User: The target is pyruvate synthase subunit PorC from Moorella.

Target sequence: MIEIRFHGRYGQPVAAIAGKLAQAALAAGKYVQVFENFGAYRPGAAMHAVVRIDDEFIRERSANATQPDVAVVLDNSVAAVVDVTKGLKKGGTIIAAASPDDLGIKADDFKFIPIAAGGDKLEALLAALEELWK

Starting minibinder: GSGYKENRFILFFPNKVVKKIPDLSENLDPDIDFEEDEDGLIIYFDSFEQEDEFDEKYKEYLPELFQ

The predicted pose of the binder on its target:
Amino acid sequence: MIEIRFHGRYGQPVAAIAGKLAQAALAAGKYVQVFENFGAYRPGAAMHAVVRIDDEFIRERSANATQPDVAVVLDNSVAAVVDVTKGLKKGGTIIAAASPDDLGIKADDFKFIPIAAGGDKLEALLAALEELWK
Amino acid sequence: GSGYKENRFILFFPNKVVKKIPDLSENLDPDIDFEEDEDGLIIYFDSFEQEDEFDEKYKEYLPELFQ
């Protein structure tokens, strides 16, 4: 099972990006689970979405105590108001458009991958994430 | 609290599972949102309670989901 958590703000396409990844995994014949946490459900409030992908049925139903393999920071300002590394597995990956120092994150326990510059950043992000189940 | 929306939970079932339960989408409770496409069945739950009711109803017909 691979678990990916997307962090952003309400009004940003956080759930839509998670849904695109889930659809790609379903097309590859995977079992997929998506959990969307809208938080305070106000424009600009912190929110996240979790995608779980496996070759076998996913028995995990936990929505509030996630242990992701990958944390994706879609809006750098969210790192100031939520711990985007909460529950991230040791040796897990952070994907962001800013450095760990700029996010205020200790990256020593984690791998860091920058979101690709230029072109279609969303397409590049989804392509990189799709490699995780291959 | 105030203005808080319950989290949405979504299950994706590939065709290999859907084919084992003929008419699954036709037998879902009327208040459950779902989508069918060429890749599988997608079920949208508005609460964990709604998802728990689904698991209970179908556990005898979907043993691979509850093993």

Every structure and binding effect discussed here is computed, not measured.

Assume the binder gets F to I at position 9 and L to E at position 65. Is binding predicted to drop?

Advisor: No, it's predicted to rise, and this variant becomes the current lead. In the binder's first strand, F9 lies against target Q33, F35 and R61, whereas the smaller I9 meets S62. Loop residue L65 touches target F57, but E65 has no lasting partner. Binder F48 also picks up target S62, and binder F66 picks up Y31. Neither change can be credited alone.

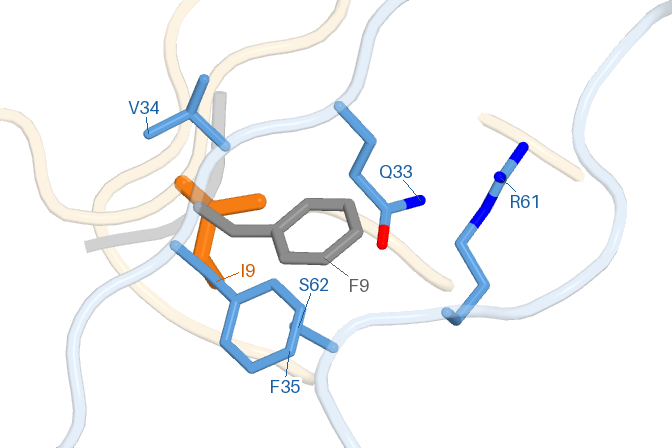
F to I at position 9, with the old side chain gray, the new one orange, and target Q33, F35, R61 and S62 blue. These views use one predicted model apiece and draw its polar contacts as dashes; the text follows the consensus of the predictions, so the two can differ.

User: Do K to E at position 16 and D to K at position 55 compromise binding relative to the current lead?

Advisor: Yes, the predicted loss is large, with no reliable bound arrangement. In the lead, binder K16 touches target Y31 and hydrogen-bonds to the G29 backbone, while binder D55 forms a salt bridge with target R61. Either charge reversal could be responsible.

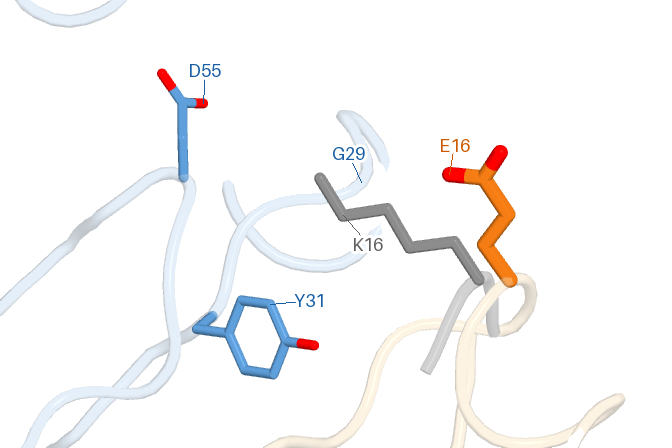
K to E at position 16, near target G29, Y31 and D55.

User: Is binding preserved with K to R at position 16 and E to P at position 51?

Advisor: Yes, it's predicted to be essentially preserved, so the lead stays. R16 keeps the positive charge and bonds to the backbones of target G29 and D55. In the second helix, P51 only grazes target R61, giving up E51's salt bridge to it and hydrogen bond to S62. New contacts from binder I9 and F48 to target F35 may compensate.

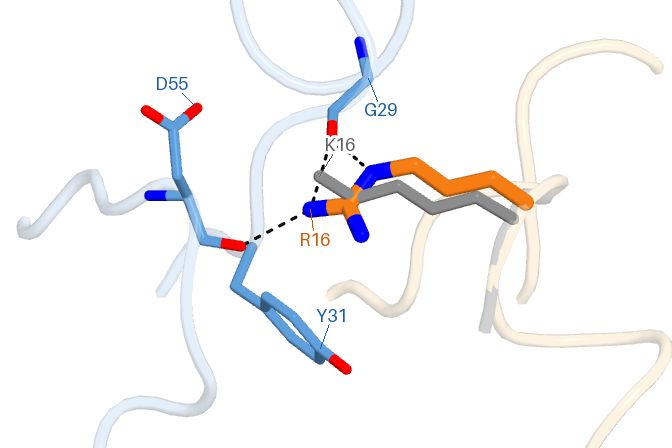
K to R at position 16, near target G29, Y31 and D55.

User: Is E to K at position 64 a gain or a loss?

Advisor: Seemingly neither: the prediction is a wash, and the change isn't kept. Neither side chain holds a target contact from this loop position, which probably explains the tolerance.

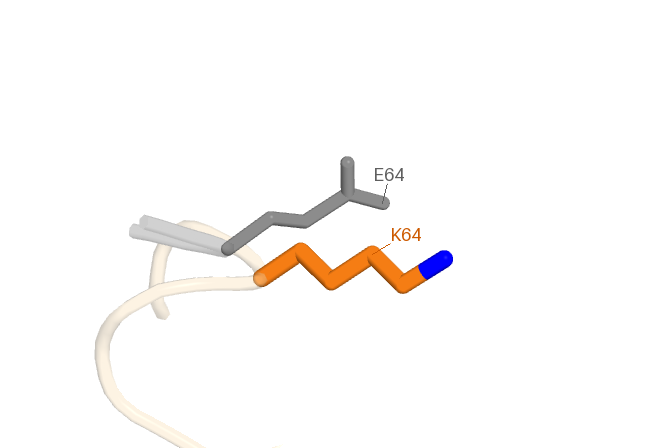
E to K at position 64, with no target residue close enough to draw.

User: Determine whether binding rises after F to Y at position 13.

Advisor: No, it's predicted to fall. Strand residue F13 rests on target F57, whereas Y13 only brushes target L26. The added hydroxyl may be too polar or bulky for this spot.

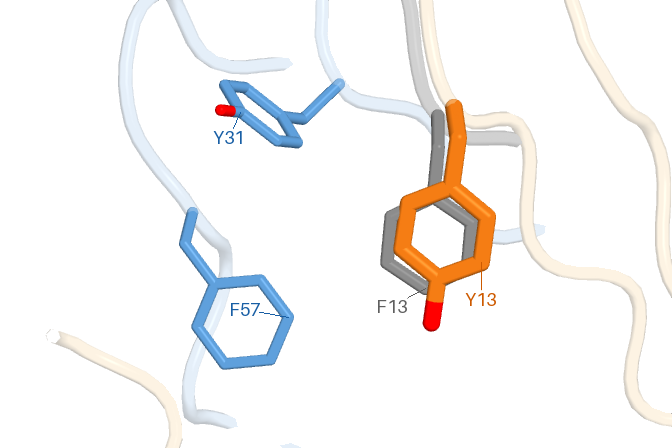
F to Y at position 13, beside target Y31 and F57.

User: Assume V to R at position 17 is introduced. Is binding predicted to drop?

Advisor: Yes, it's predicted to drop. V17, in the first helix, sits against target Y31. R17 keeps that contact and adds hydrogen bonds and a salt bridge to target D55, but brings its positive charge near target K30. That repulsion, or the cost of stripping water from arginine, may outweigh the additions.

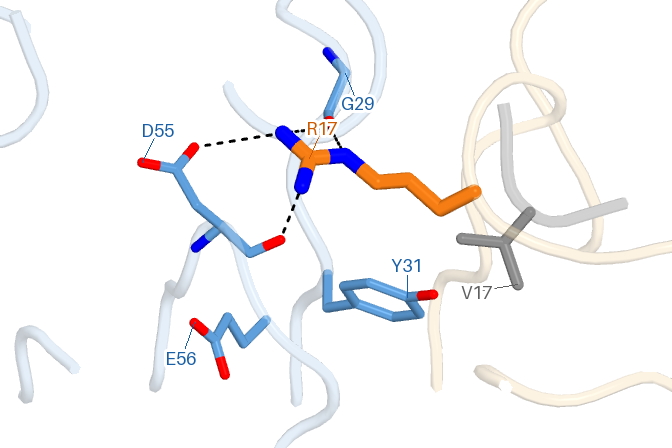
V to R at position 17, near target G29, Y31, D55 and E56.

User: Do P to T at position 14 and Q to W at position 67 compromise binding?

Advisor: Yes, severely in the prediction, which yields no convincing complex. The lead's P14 nestles against target L26, G29, K30 and Y31, and its terminal Q67 makes a backbone hydrogen bond to target R59. Losing the proline's fit is a plausible cause, but this trial doesn't separate the changes.

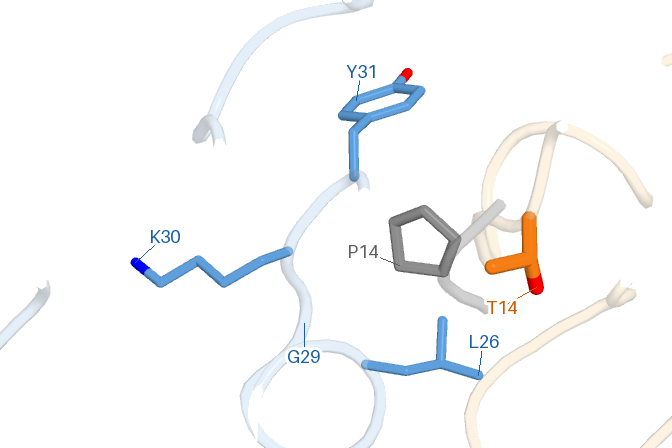
P to T at position 14, overlaid on the lead's pose by target L26, G29, K30 and Y31.

User: Is binding preserved with D to L at position 39?

Advisor: No, predicted binding is reduced. Both versions of this loop residue touch target L26 and A27, so the contacts don't explain the loss.

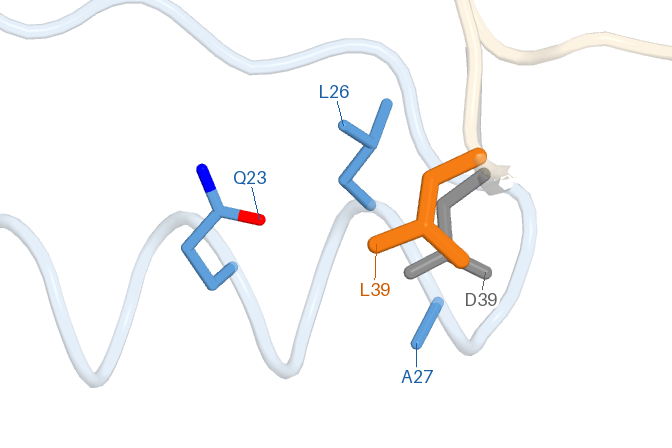
D to L at position 39, beside target Q23, L26 and A27.

User: Is P to A at position 14, with F to L at position 66, a gain or a loss?

Advisor: Seemingly a large loss, and the prediction can't place the binder with confidence. Alanine lacks the rigid ring that P14 sets against the target around G29, and leucine replaces an aromatic loop residue touching target Y31 and F57. Either could matter.

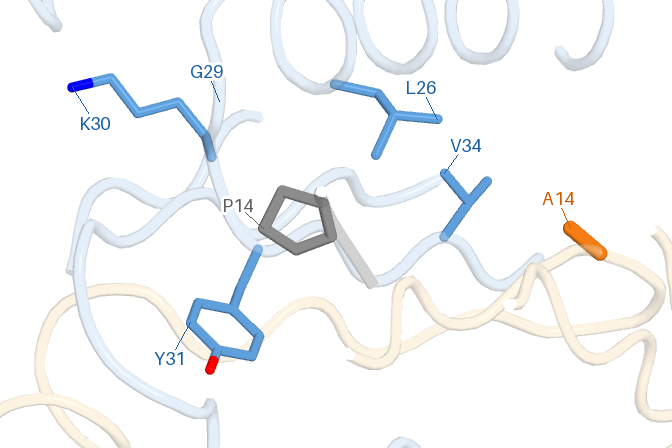
P to A at position 14, overlaid on the lead's pose by target L26, G29, K30 and Y31.

User: Determine whether binding rises after E to L at position 51.

Advisor: Yes, it's predicted to rise, making this the current lead. L51 trades the salt bridge to target R61 and hydrogen bond to S62 for packing against F35, while still touching R61. Binder I9 and F48 also shift from target S62 to F35. A nonpolar cluster around that ring appears to be worth more than glutamate's polar bonds.

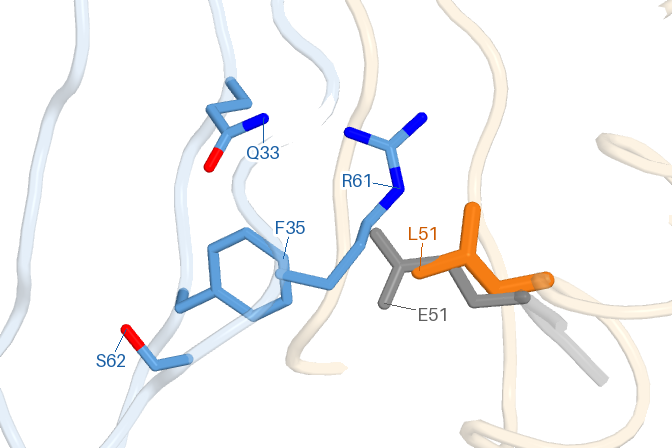
E to L at position 51, among target Q33, F35, R61 and S62.

User: Does K to E at position 16, on its own, compromise binding relative to the current lead?

Advisor: Yes, predicted binding falls sharply, and no dependable pose emerges. K16 lies along target Y31 and, in this lead, donates a hydrogen bond to the backbone of target D55. Glutamate cannot donate that bond and may be repelled by the acidic residues there. This change could suffice to explain the earlier double charge reversal's result.

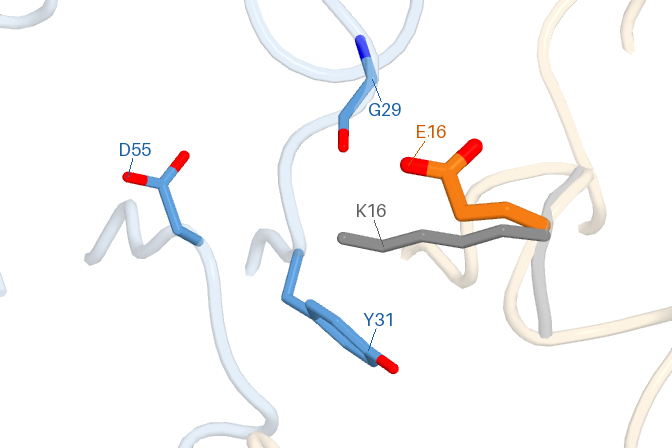
K to E at position 16, overlaid on the lead's pose by target G29, Y31 and D55.

User: Is binding preserved with F to L at position 13?

Advisor: Preserved and improved, by prediction, so this becomes the current lead. L13 touches target Y31 and F57 just as F13 does, but other contacts shift. Binder L11 moves from target Q33 and R61 to F57, binder D55 also reaches that ring, and binder D52 gains a salt bridge to target R61. Given the tyrosine result, a smaller nonpolar side chain may let the surfaces settle together better.

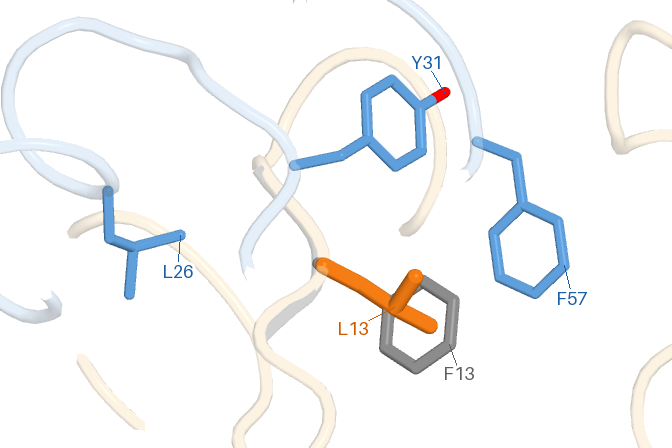
F to L at position 13, beside target L26, Y31 and F57.

User: Assume P to D at position 14 is introduced. Is binding predicted to drop?

Advisor: Yes, it's predicted to drop steeply, leaving no trustworthy placement. P14 fits against target G29, K30 and Y31, and aspartate replaces its ring with a charge. The variants carrying threonine or alanine fare similarly, though with other changes present, which suggests that proline's shape or stiffness matters.

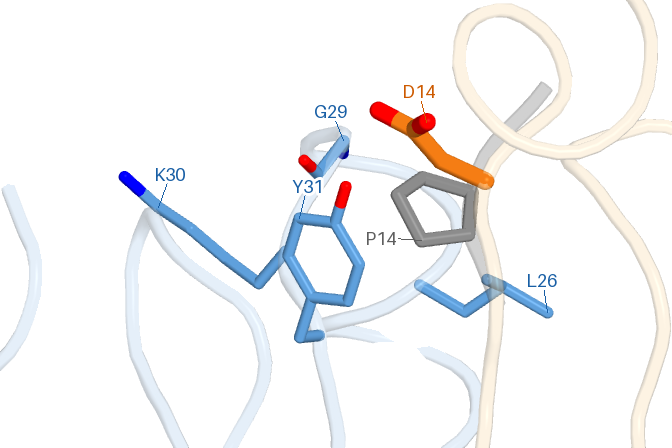
P to D at position 14, overlaid on the lead's pose by target L26, G29, K30 and Y31.

User: Is S to Y at position 2 a gain or a loss?

Advisor: Seemingly a loss in predicted binding. S2, in the binder's opening loop, has no stable target contact, and Y2 merely skims target Y41. That offers no clear explanation.

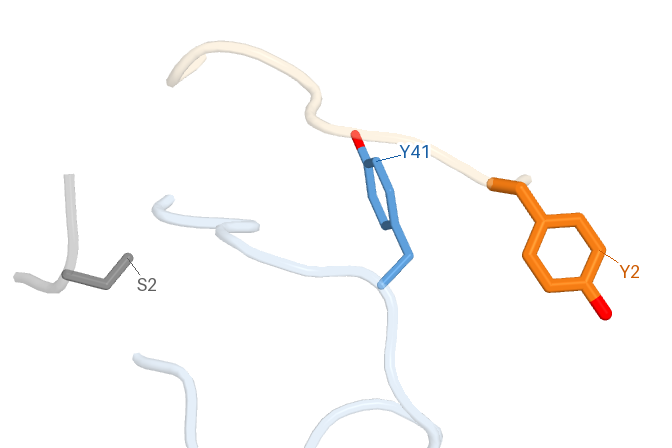
S to Y at position 2, near target Y41, with the old binder overlaid on the new pose.

User: Determine whether binding rises after R to A at position 8 and D to Y at position 52.

Advisor: No, it's predicted to fall. Loop residue R8 only grazes target V34, F35 and E36, while A8 touches E36 and pairs with its backbone. Y52 still lies against target R61 but loses D52's salt bridge. That loss may dominate, though neither change is tested alone.

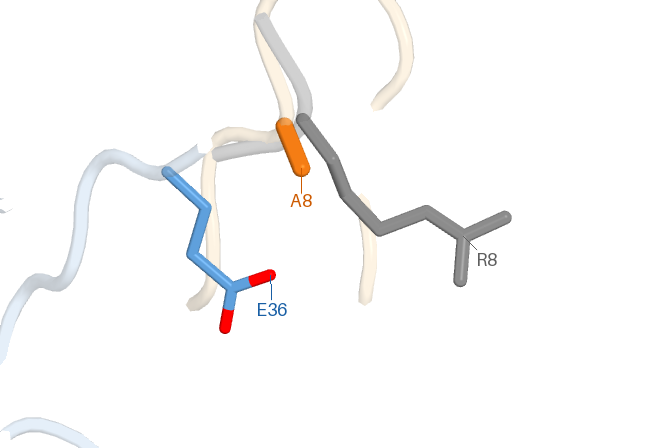
R to A at position 8, beside target E36.

User: Assume I to F at position 10 is introduced. Is binding predicted to drop?

Advisor: Yes, the predicted drop is large, with no credible bound structure. Binder I10 pairs backbone to backbone with target V34. Phenylalanine could in principle make the same bond, so its bulkier ring presumably disturbs the strand pairing or the binder's fold.

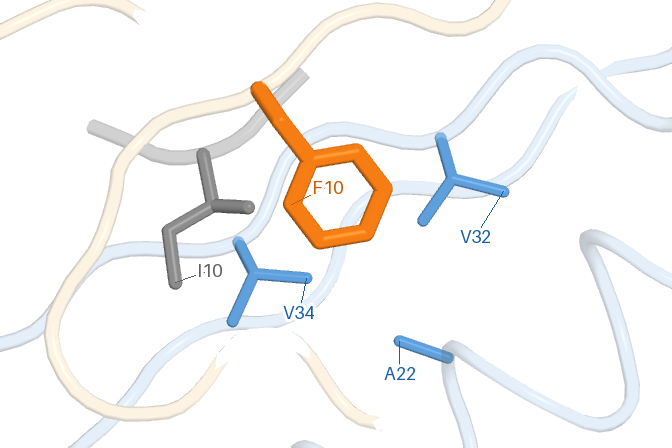
I to F at position 10, near target A22, V32 and V34.

User: Which design is best overall, and what does this target want from a binder?

Advisor: The best carries F to I at position 9, F to L at position 13, E to L at position 51 and L to E at position 65. Its predicted binding is far better than the start's, and its interface is modelled with confidence.

Final sequence: GSGYKENRIILFLPNKVVKKIPDLSENLDPDIDFEEDEDGLIIYFDSFEQLDEFDEKYKEYLPEEFQ

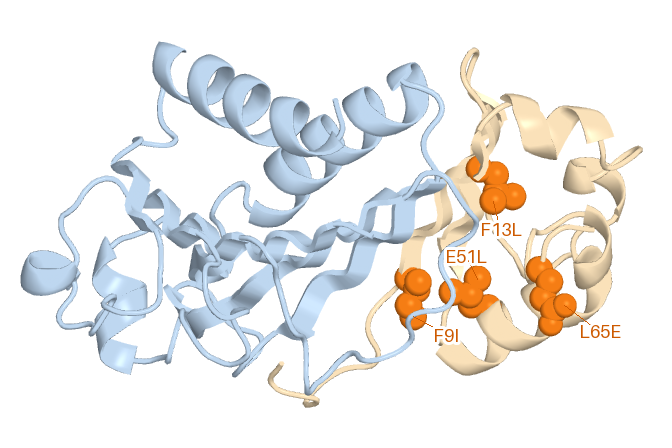
The final complex, with the target pale blue, the binder pale orange and side chains that differ from the start as orange spheres.

The predictions favor a binder strand that pairs with the target's own, I10 with target V34 and F12 with target V32, while the F12 ring also reaches target A22 and L26. Further along, they favor leucine at position 13 against target Y31 and F57, proline at 14 against the target's G29 loop, a positive side chain at 16, and compact, nonpolar valine at 17 on target Y31.

On the binder's second helix, they favor nonpolar F48 and L51 in the region of target F35 and R61. Acidic binder residues D52 and D55 pair with target R61, and the latter also with R59.

They disfavor an acid at binder position 14 or 16, phenylalanine at 10, tyrosine at 13 and arginine at 17, as well as leucine at 39 and tyrosine at 2 for less evident reasons. A close fit appears to count for more than added bulk or extra polar bonds.